# Tuning a nanobody against the bacterial ribonuclease P protein

The target is the protein component of bacterial ribonuclease P, the enzyme that trims precursor tRNAs. The site spans several strands, neighboring helical surface and loops.

Target sequence: METDGLERFPKEERISKWKEIERVLREGESLRGSFFTLFIRRAERRRFGILTKKIKGGVKRNKLRRRLREIYRKEKKWMEDGIEIVVVVGKEALEKTYWELREEFLGLLKKGGYWKGPS

Starting nanobody: EVQLVESGGGLVQPGGSLRLSCTTSTSIFDFDVMGWYRQAPGKQRELVASIIVFDFALYADSMKGRFTISRDNARNTVFLEMNNLTTEDTAVYYCNANNSVREYDREDYWGQGTQVTVSS

Predicted starting complex, target first:
């Protein structure tokens, strides 16, 4: 159980290789939201990846990715152990606040039964 | 019953192009992931390209830049545009679709395949 207020996102928890992403997309349960979809696969270890399209400038894309990683880092202690998550991000997410991103992310986890934290 | 029907295969010279189509018998939105796989004689079936929610496309590294996957939601059709073909691209190409309702309820659907032959 992870209970500290500072959470890490080590390289071992990152999904970036094409084959690993494809496996989660093909084998995982999809949880469709308004501006992103989670694909979640049960696995031996916890991992997290984000799919975003390239956009001009890239500042909004990079900020979005940082915010999603921050949400994951802070909330993973409340998630089911042994899941791999790929977040597929729609264009509307680029304009959302941190709170809106967090609300949809946690809401989808709860809807899918992958949340074991407070109600 | 879900059916996937491929078309567009055939014989083409090296450097040539083909466009494969895959039409579903149900709404394309019934599926979370659609894509194309291929199998050459004596080899295992391998992923070529996938298309998912928000029209996000994924490609096997060896296909990047030469192949394009797309879909026409109104026609329930997924396309694979293949350019700069070589003899190494000779294979049977299969359309695949799946849904992800739940892990044990997952169903994969496959077409019967369409032959692509790249030969001088």
């Amino acid at each position: 159980m992870e209970t500290d207020g500072l959470e890490r996102f080590p390289k071992e928890e990152r999904i970036s290789k094409w084959k690993e992403i494809e496996r989660v997309l093909r084998e995982g349960e999809s949880l469709r939201g308004s501006f992103f979809t989670l694909f979640i696969r049960r696995a031996e270890r916890r991992r997290f990846g984000i799919l975003t399209k390239k956009i001009k400038g890239g500042v909004k894309r990079n900020k979005l990715r940082r915010r999603l990683r921050e949400i994951y880092r802070k909330e993973k202690k409340w998630m089911e152990d042994g899941i791999e998550i790929v977040v597929v991000v729609g264009k509307e997410a680029l304009e959302k606040t941190y709170w809106e991103l967090r609300e949809e992310f946690l809401g989808l986890l709860k809807k899918g039964g992958y949340w074991k934290g407070p109600s | 019953e879900v059916q996937l029907v491929e078309s567009g295969g055939g014989l083409v010279q090296p450097g040539g192009s083909l466009r494969l189509s895959c039409t579903t018998s149900t709404s394309i939105f019934d599926f979370d992931v659609m894509g194309w796989y291929r199998q050459a004689p004596g080899k295992q079936r391998e992923l070529v390209a996938s298309i998912i929610v928000f029209d996000f496309a994924l490609y096997a590294d060896s296909m990047k830049g030469r192949f394009t996957i797309s879909r026409d939601n109104a026609r329930n059709t997924v396309f694979l545009e293949m350019n700069n073909l070589t003899t190494e691209d000779t294979a049977v190409y299969y359309c695949n679709a799946n849904n992800s309702v739940r892990e044990y309820d997952r169903e994969d659907y496959w077409g019967q395949g369409t032959q692509v032959t790249v030969s001088s």

Calculation, not experiment, supplies every structure here and every verdict on whether binding rises, falls or holds. Numbering is sequential along each chain. Mutations are always in the binder and are made on the reference, the best design so far.

## 1. p.Phe56Thr and p.Ser100His

These mutations alter CDR2 and CDR3 of the starting nanobody, which has no reliable pose to read contacts from. The candidate is predicted to bind worse. It cannot be placed either, so contacts offer no explanation.

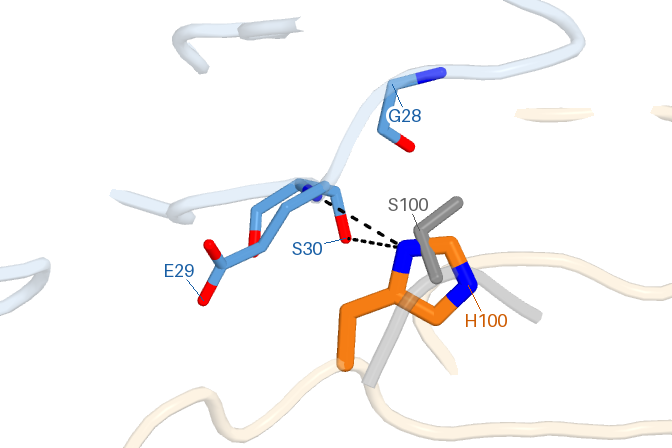
The p.Ser100His mutation, with the old side chain gray, the new one orange, and target Gly28, Glu29 and Ser30 blue. In every panel, a dashed line is a polar contact in that particular model; the text goes by what most predictions agree on, which may be fewer bonds.

## 2. p.Val33Leu

CDR1's Val33, with no assignable contacts, grows by one carbon. This candidate outperforms the start in silico and becomes the reference. A pose emerges, with Leu33 against target Leu25, Arg26 and Phe39. The extra reach probably helps it meet this largely nonpolar patch.

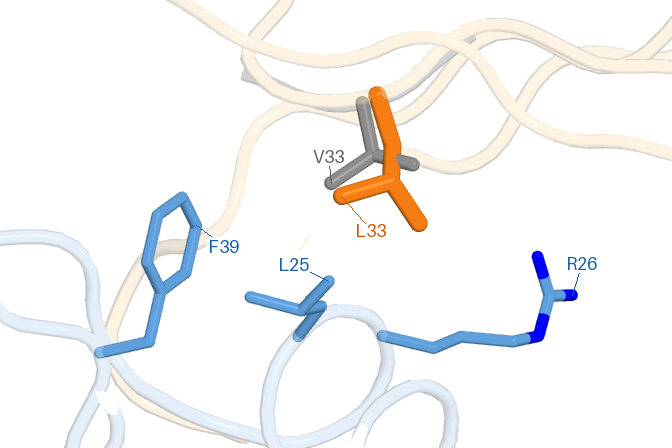
The p.Val33Leu mutation beside target Leu25, Arg26 and Phe39.

## 3. p.Asp32Thr

Asp32 in CDR1 hydrogen-bonds to target Ser30, forms a salt bridge with Arg32 and rests on Phe39. Threonine is disfavored by the calculation. The pose becomes uncertain, plausibly because a neutral hydroxyl cannot replace the charge pairing.

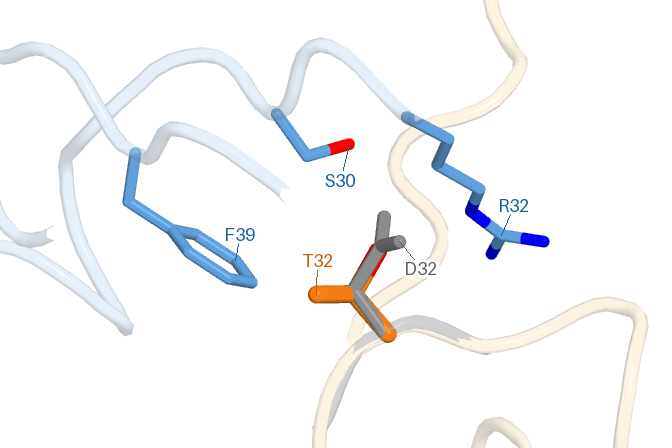
The p.Asp32Thr variant overlaid on the earlier pose, with target Ser30, Arg32 and Phe39.

## 4. p.Asp32Thr and p.Phe56Val

The same aspartate mutation now comes with a smaller replacement for Phe56, which lies against target Leu51, Thr52 and Lys53. Predicted binding is far worse, and no dependable pose remains. Valine seems to add to the damage, at least when Asp32 is missing.

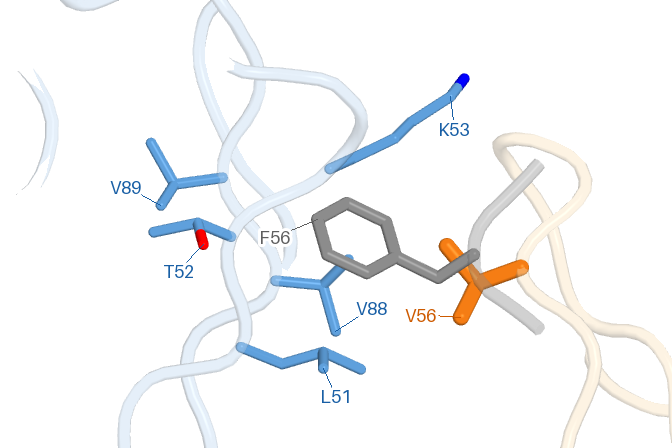
The p.Phe56Val mutation near target Leu51, Thr52 and Lys53.

## 5. p.Tyr59Arg and p.Arg102His

CDR2's Tyr59 grazes target Trp18, while CDR3's Arg102 forms a salt bridge with target Glu29. By the model, this candidate is far less likely to bind, and its placement is unclear. Mostly neutral histidine probably forfeits the bridge, though either mutation could be responsible.

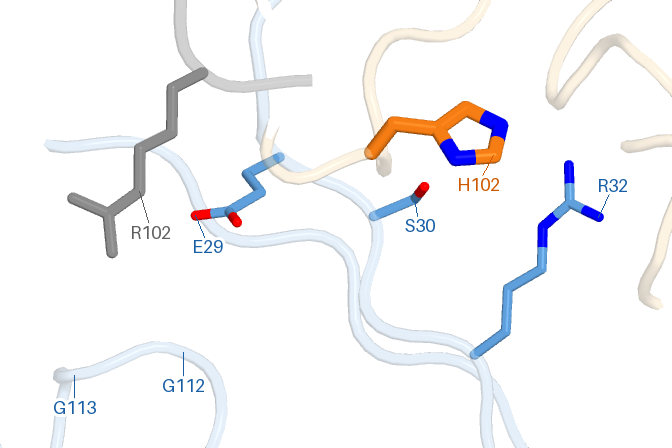
The p.Arg102His variant overlaid on the earlier pose, near target Glu29, Ser30 and Arg32.

## 6. p.Ser50Ala, p.Ile52Met and p.Asn96Arg

In CDR2, Ser50 has no lasting contact and Ile52 touches target Leu25 and Val88. CDR3's Asn96 hydrogen-bonds to target Arg26. The calculation strongly disfavors the trio and yields no trustworthy pose. Repulsion between the new arginine and target Arg26 is one possible cause.

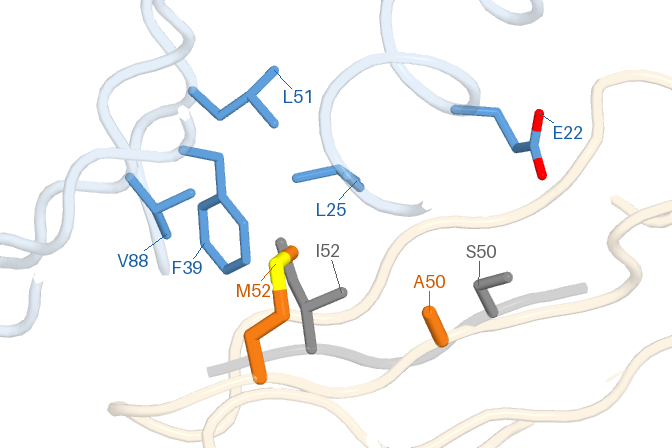
The p.Ile52Met and p.Ser50Ala mutations near target Leu25, Phe39 and Val88.

## 7. p.Asn98Ile and p.Glu103Arg

Within CDR3, Asn98 only brushes target Arg26, and Glu103 has no steady partner. The modelled interface improves, and both mutations join the reference.

Ile98 packs against target Arg26, whose long side chain offers nonpolar surface. Arg103 pairs with target Glu29, though it also approaches the like-charged Arg42. These gains apparently outweigh losing binder Asp61's contacts with target Trp18 and binder Ser100's hydrogen bond to the target Leu25 backbone.

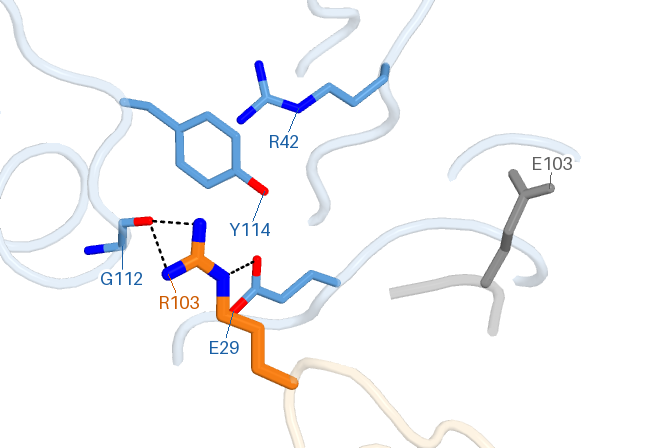
The p.Glu103Arg mutation near target Glu29 and Arg42, with the old binder overlaid on the new pose.

## 8. p.Phe56His

Phe56 currently covers target Leu51, Thr52, Lys53 and Val88. With histidine, the candidate underperforms in silico. The pose shifts: His56 meets target Trp18, and despite some new packing, binder Asp32 loses its hydrogen bond to target Ser30. Histidine may be too polar for the original patch.

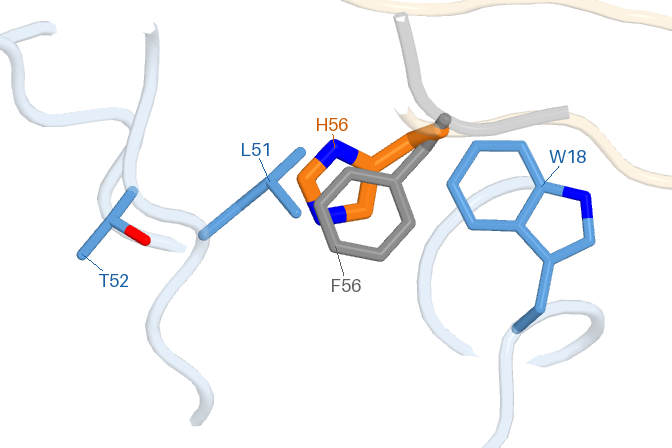
The p.Phe56His mutation near target Trp18, Leu51 and Thr52, with the old binder overlaid on the new pose.

## 9. p.Arg103Asn

Arg103, bridged to target Glu29 and close to Arg42, becomes a short amide. The result is predicted to bind worse. Asn103 hardly reaches the glutamate, suggesting that the salt bridge is worth more than the nearby repulsion costs.

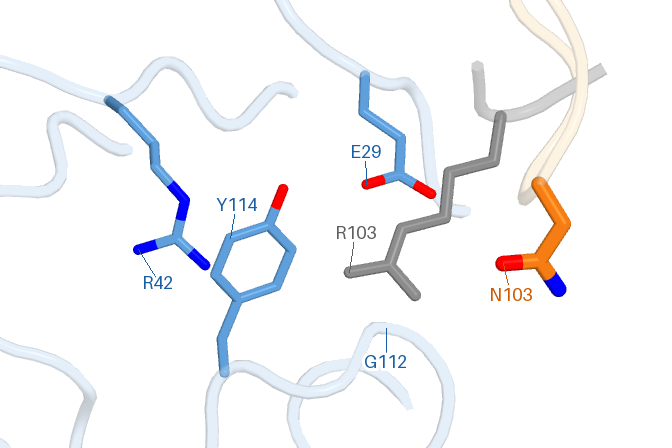
The p.Arg103Asn mutation beside target Glu29 and Arg42.

## 10. p.Leu58Gln and p.Ser100Glu

CDR2's Leu58 leans on target Trp18, and Ser100 skims target Ser30 and Arg32. The modelled interface deteriorates sharply, leaving no clear pose. Poorer hydrophobic packing could explain this, as could a new negative charge near target Glu29.

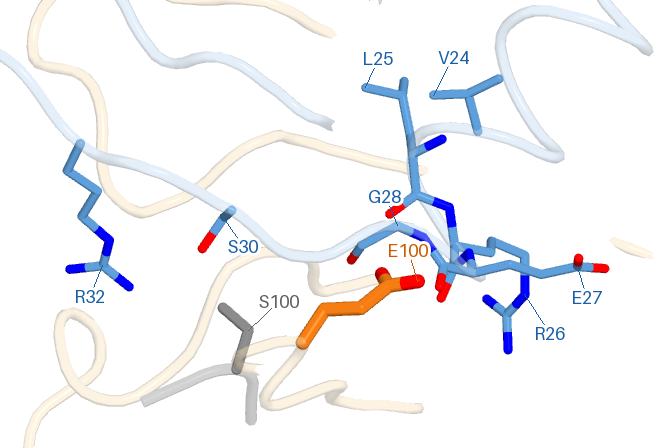
The p.Ser100Glu variant overlaid on the earlier pose, near target Glu27, Ser30 and Arg32.

## 11. p.Phe54Arg and p.Arg106Tyr

CDR2's Phe54 nestles among target Phe35, Phe36, Val88, Val89 and Gly90. CDR3's Arg106 lies along target Arg26 and Glu27, hydrogen-bonding to the former's backbone. This pair is heavily disfavored by the calculation and cannot be placed reliably. Putting a charge in a hydrophobic patch is a likely cause, but it is not tested alone.

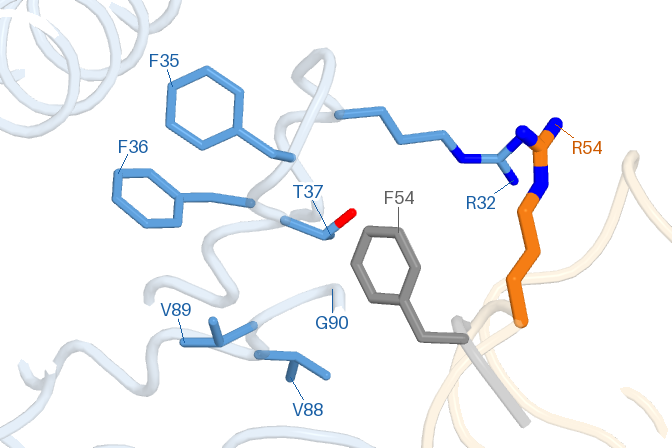
The p.Phe54Arg variant overlaid on the earlier pose, among target Phe35, Phe36, Val88 and Val89.

## 12. p.Ile98Ala

Ile98, which rests on target Arg26, is trimmed to a methyl group. The candidate is predicted to bind far worse. Ala98 makes no lasting contact, and binder Asp108 loses its salt bridge to the same arginine. Bulk here may help hold that arginine in position.

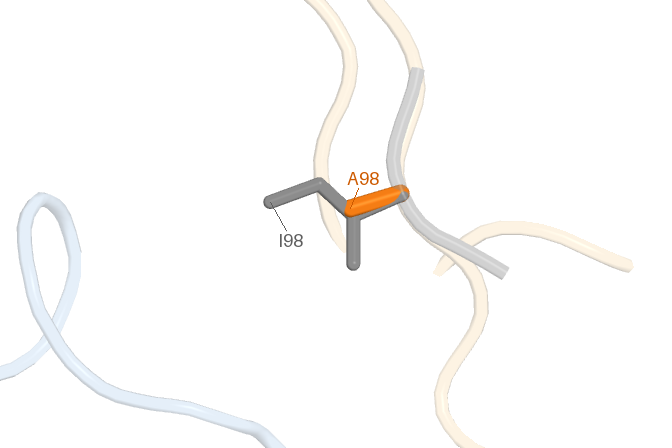
The p.Ile98Ala mutation, with the old binder overlaid on the new pose and no target residue close enough to draw.

## 13. p.Ile98Phe and p.Ser100Thr

Ile98, against target Arg26, becomes aromatic, while Ser100, lightly touching target Ser30 and Arg32, gains a methyl. Predicted binding is about the same, so the reference stays. Phe98 keeps the packing, and Thr100 makes a backbone hydrogen bond to target Ser30. Position 98 seems to accept large hydrophobic side chains of different shapes.

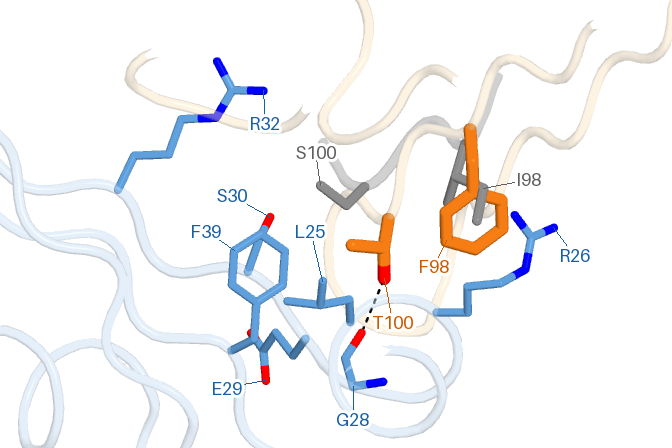
The p.Ser100Thr and p.Ile98Phe mutations near target Arg26, Ser30 and Arg32.

## 14. p.Leu33Phe, p.Arg106Gly and p.Asp108Tyr

Leu33 touches target Leu25. In CDR3, Arg106 bonds to the backbone of target Arg26, and Asp108 pairs with its charge. The model rates this candidate less likely to bind. Phe33 contacts target Leu25 and Arg26, Gly106 has no steady partner, and Tyr108 takes over the backbone bond. The lost salt bridge may contribute.

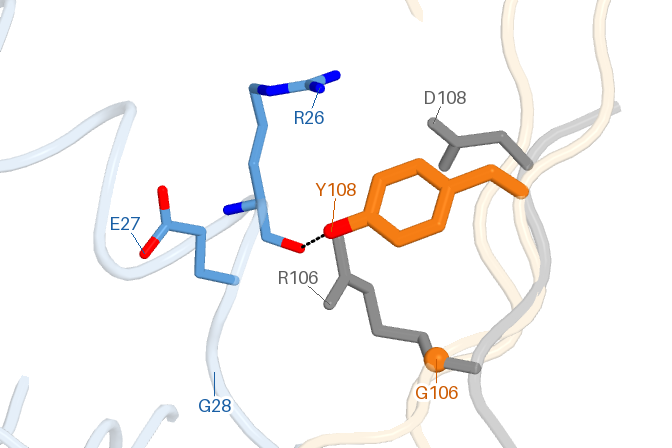
The p.Arg106Gly and p.Asp108Tyr mutations beside target Arg26, Glu27 and Gly28.

## 15. p.Phe56Val, p.Val101Ser and p.Arg106Lys

Phe56 sits on target Leu51, Thr52, Lys53 and Val88, CDR3's Val101 lacks a stable contact, and Arg106 engages target Arg26 and Glu27. The modelled interface improves greatly, making this the new reference.

Val56 retains that packing except on target Lys53. Ser101 makes a backbone hydrogen bond to target Ser30, and Lys106 bonds to the backbone of target Leu25 and Gly28. Binder Phe31 gains a backbone bond to target Arg32, while Phe54 loses its own to target Lys53. The loops may simply fit better, but no single mutation can take the credit. Unlike in candidate 4, Val56 now accompanies Asp32 and a revised CDR3, so context probably matters.

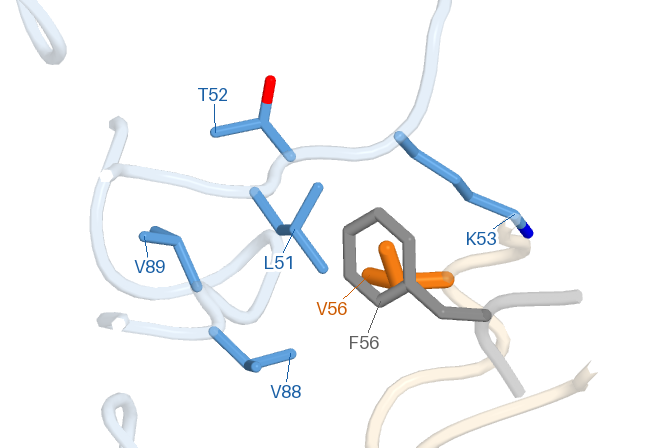
The p.Phe56Val mutation beside target Leu51, Thr52 and Val88.

## 16. p.Asp55Gly, p.Ser100Thr and p.Asp108Glu

CDR2's Asp55 grazes target Lys53, Ser100 brushes target Ser30 and Arg32, and Asp108 bridges to target Arg26. This candidate underperforms by a wide margin in silico.

Glu108 keeps the bridge, Gly55 still grazes the lysine, and Thr100 adds hydrogen bonds to target Ser30, so local contacts do not explain the drop. Losses elsewhere may matter, including binder Phe31's bond to target Arg32 and binder Tyr37's packing against target Arg26.

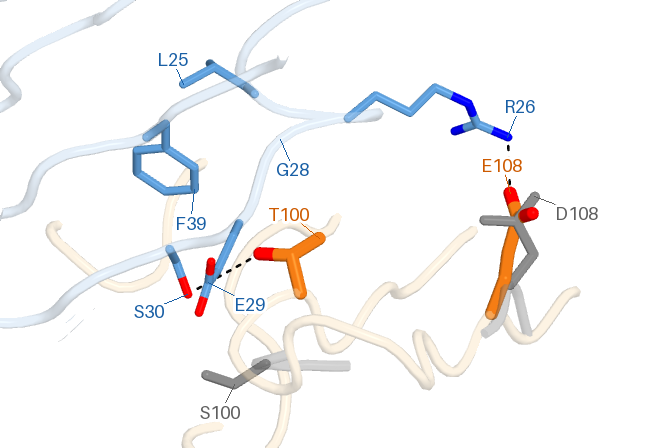
The p.Ser100Thr and p.Asp108Glu mutations near target Arg26 and Ser30, with the old binder overlaid on the new pose.

## 17. p.Lys106Gln

Lys106, hydrogen-bonded to the backbone of target Leu25 and Gly28, becomes neutral. The calculation finds little difference, and lysine is kept. Gln106 bonds to the target Arg26 backbone instead, suggesting that hydrogen bonding matters more here than charge.

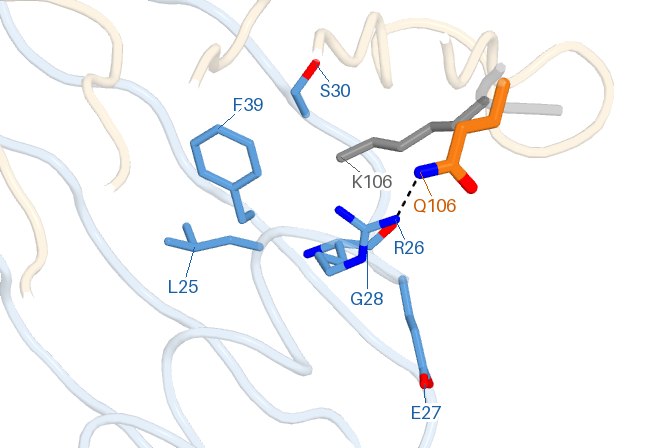
The p.Lys106Gln mutation beside target Leu25, Arg26 and Gly28.

## What the predictions favor

Candidate 15 is the best overall, with a confidently modelled interface and far better predicted binding than the start. It carries p.Val33Leu, p.Phe56Val, p.Asn98Ile, p.Val101Ser, p.Glu103Arg and p.Arg106Lys.

Final sequence: EVQLVESGGGLVQPGGSLRLSCTTSTSIFDFDLMGWYRQAPGKQRELVASIIVFDVALYADSMKGRFTISRDNARNTVFLEMNNLTTEDTAVYYCNAINSSRRYDKEDYWGQGTQVTVSS

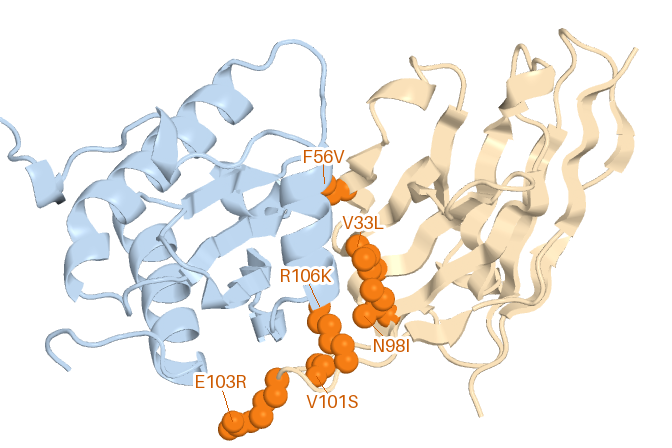
The final complex, with the target pale blue, the binder pale orange and side chains that differ from the start as orange spheres.

The predictions favor a hydrophobic center. Binder Leu33 and Ile52 cover target Leu25, Phe54 meets target Phe35 and Phe36, nonpolar Val56 lies on target Leu51 and Val88, and Leu58 joins framework residues against target Trp18.

Around that center, they favor matched charges: binder Asp32 for target Arg32, and CDR3 arginines near target Glu29, where Arg102 holds the final salt bridge. Target Arg26 is best served by a bulky hydrophobic residue at binder position 98, a salt bridge from Asp108, and hydrogen bonds from Tyr37 and Asn96. Binder position 106 suits a flexible donor that reaches the target backbone.

By these calculations, avoid threonine at binder position 32, histidine at 56, alanine at 98 and asparagine at 103. Charged or polar replacements at 54 and 58 also look risky, although that evidence comes only from combined mutations.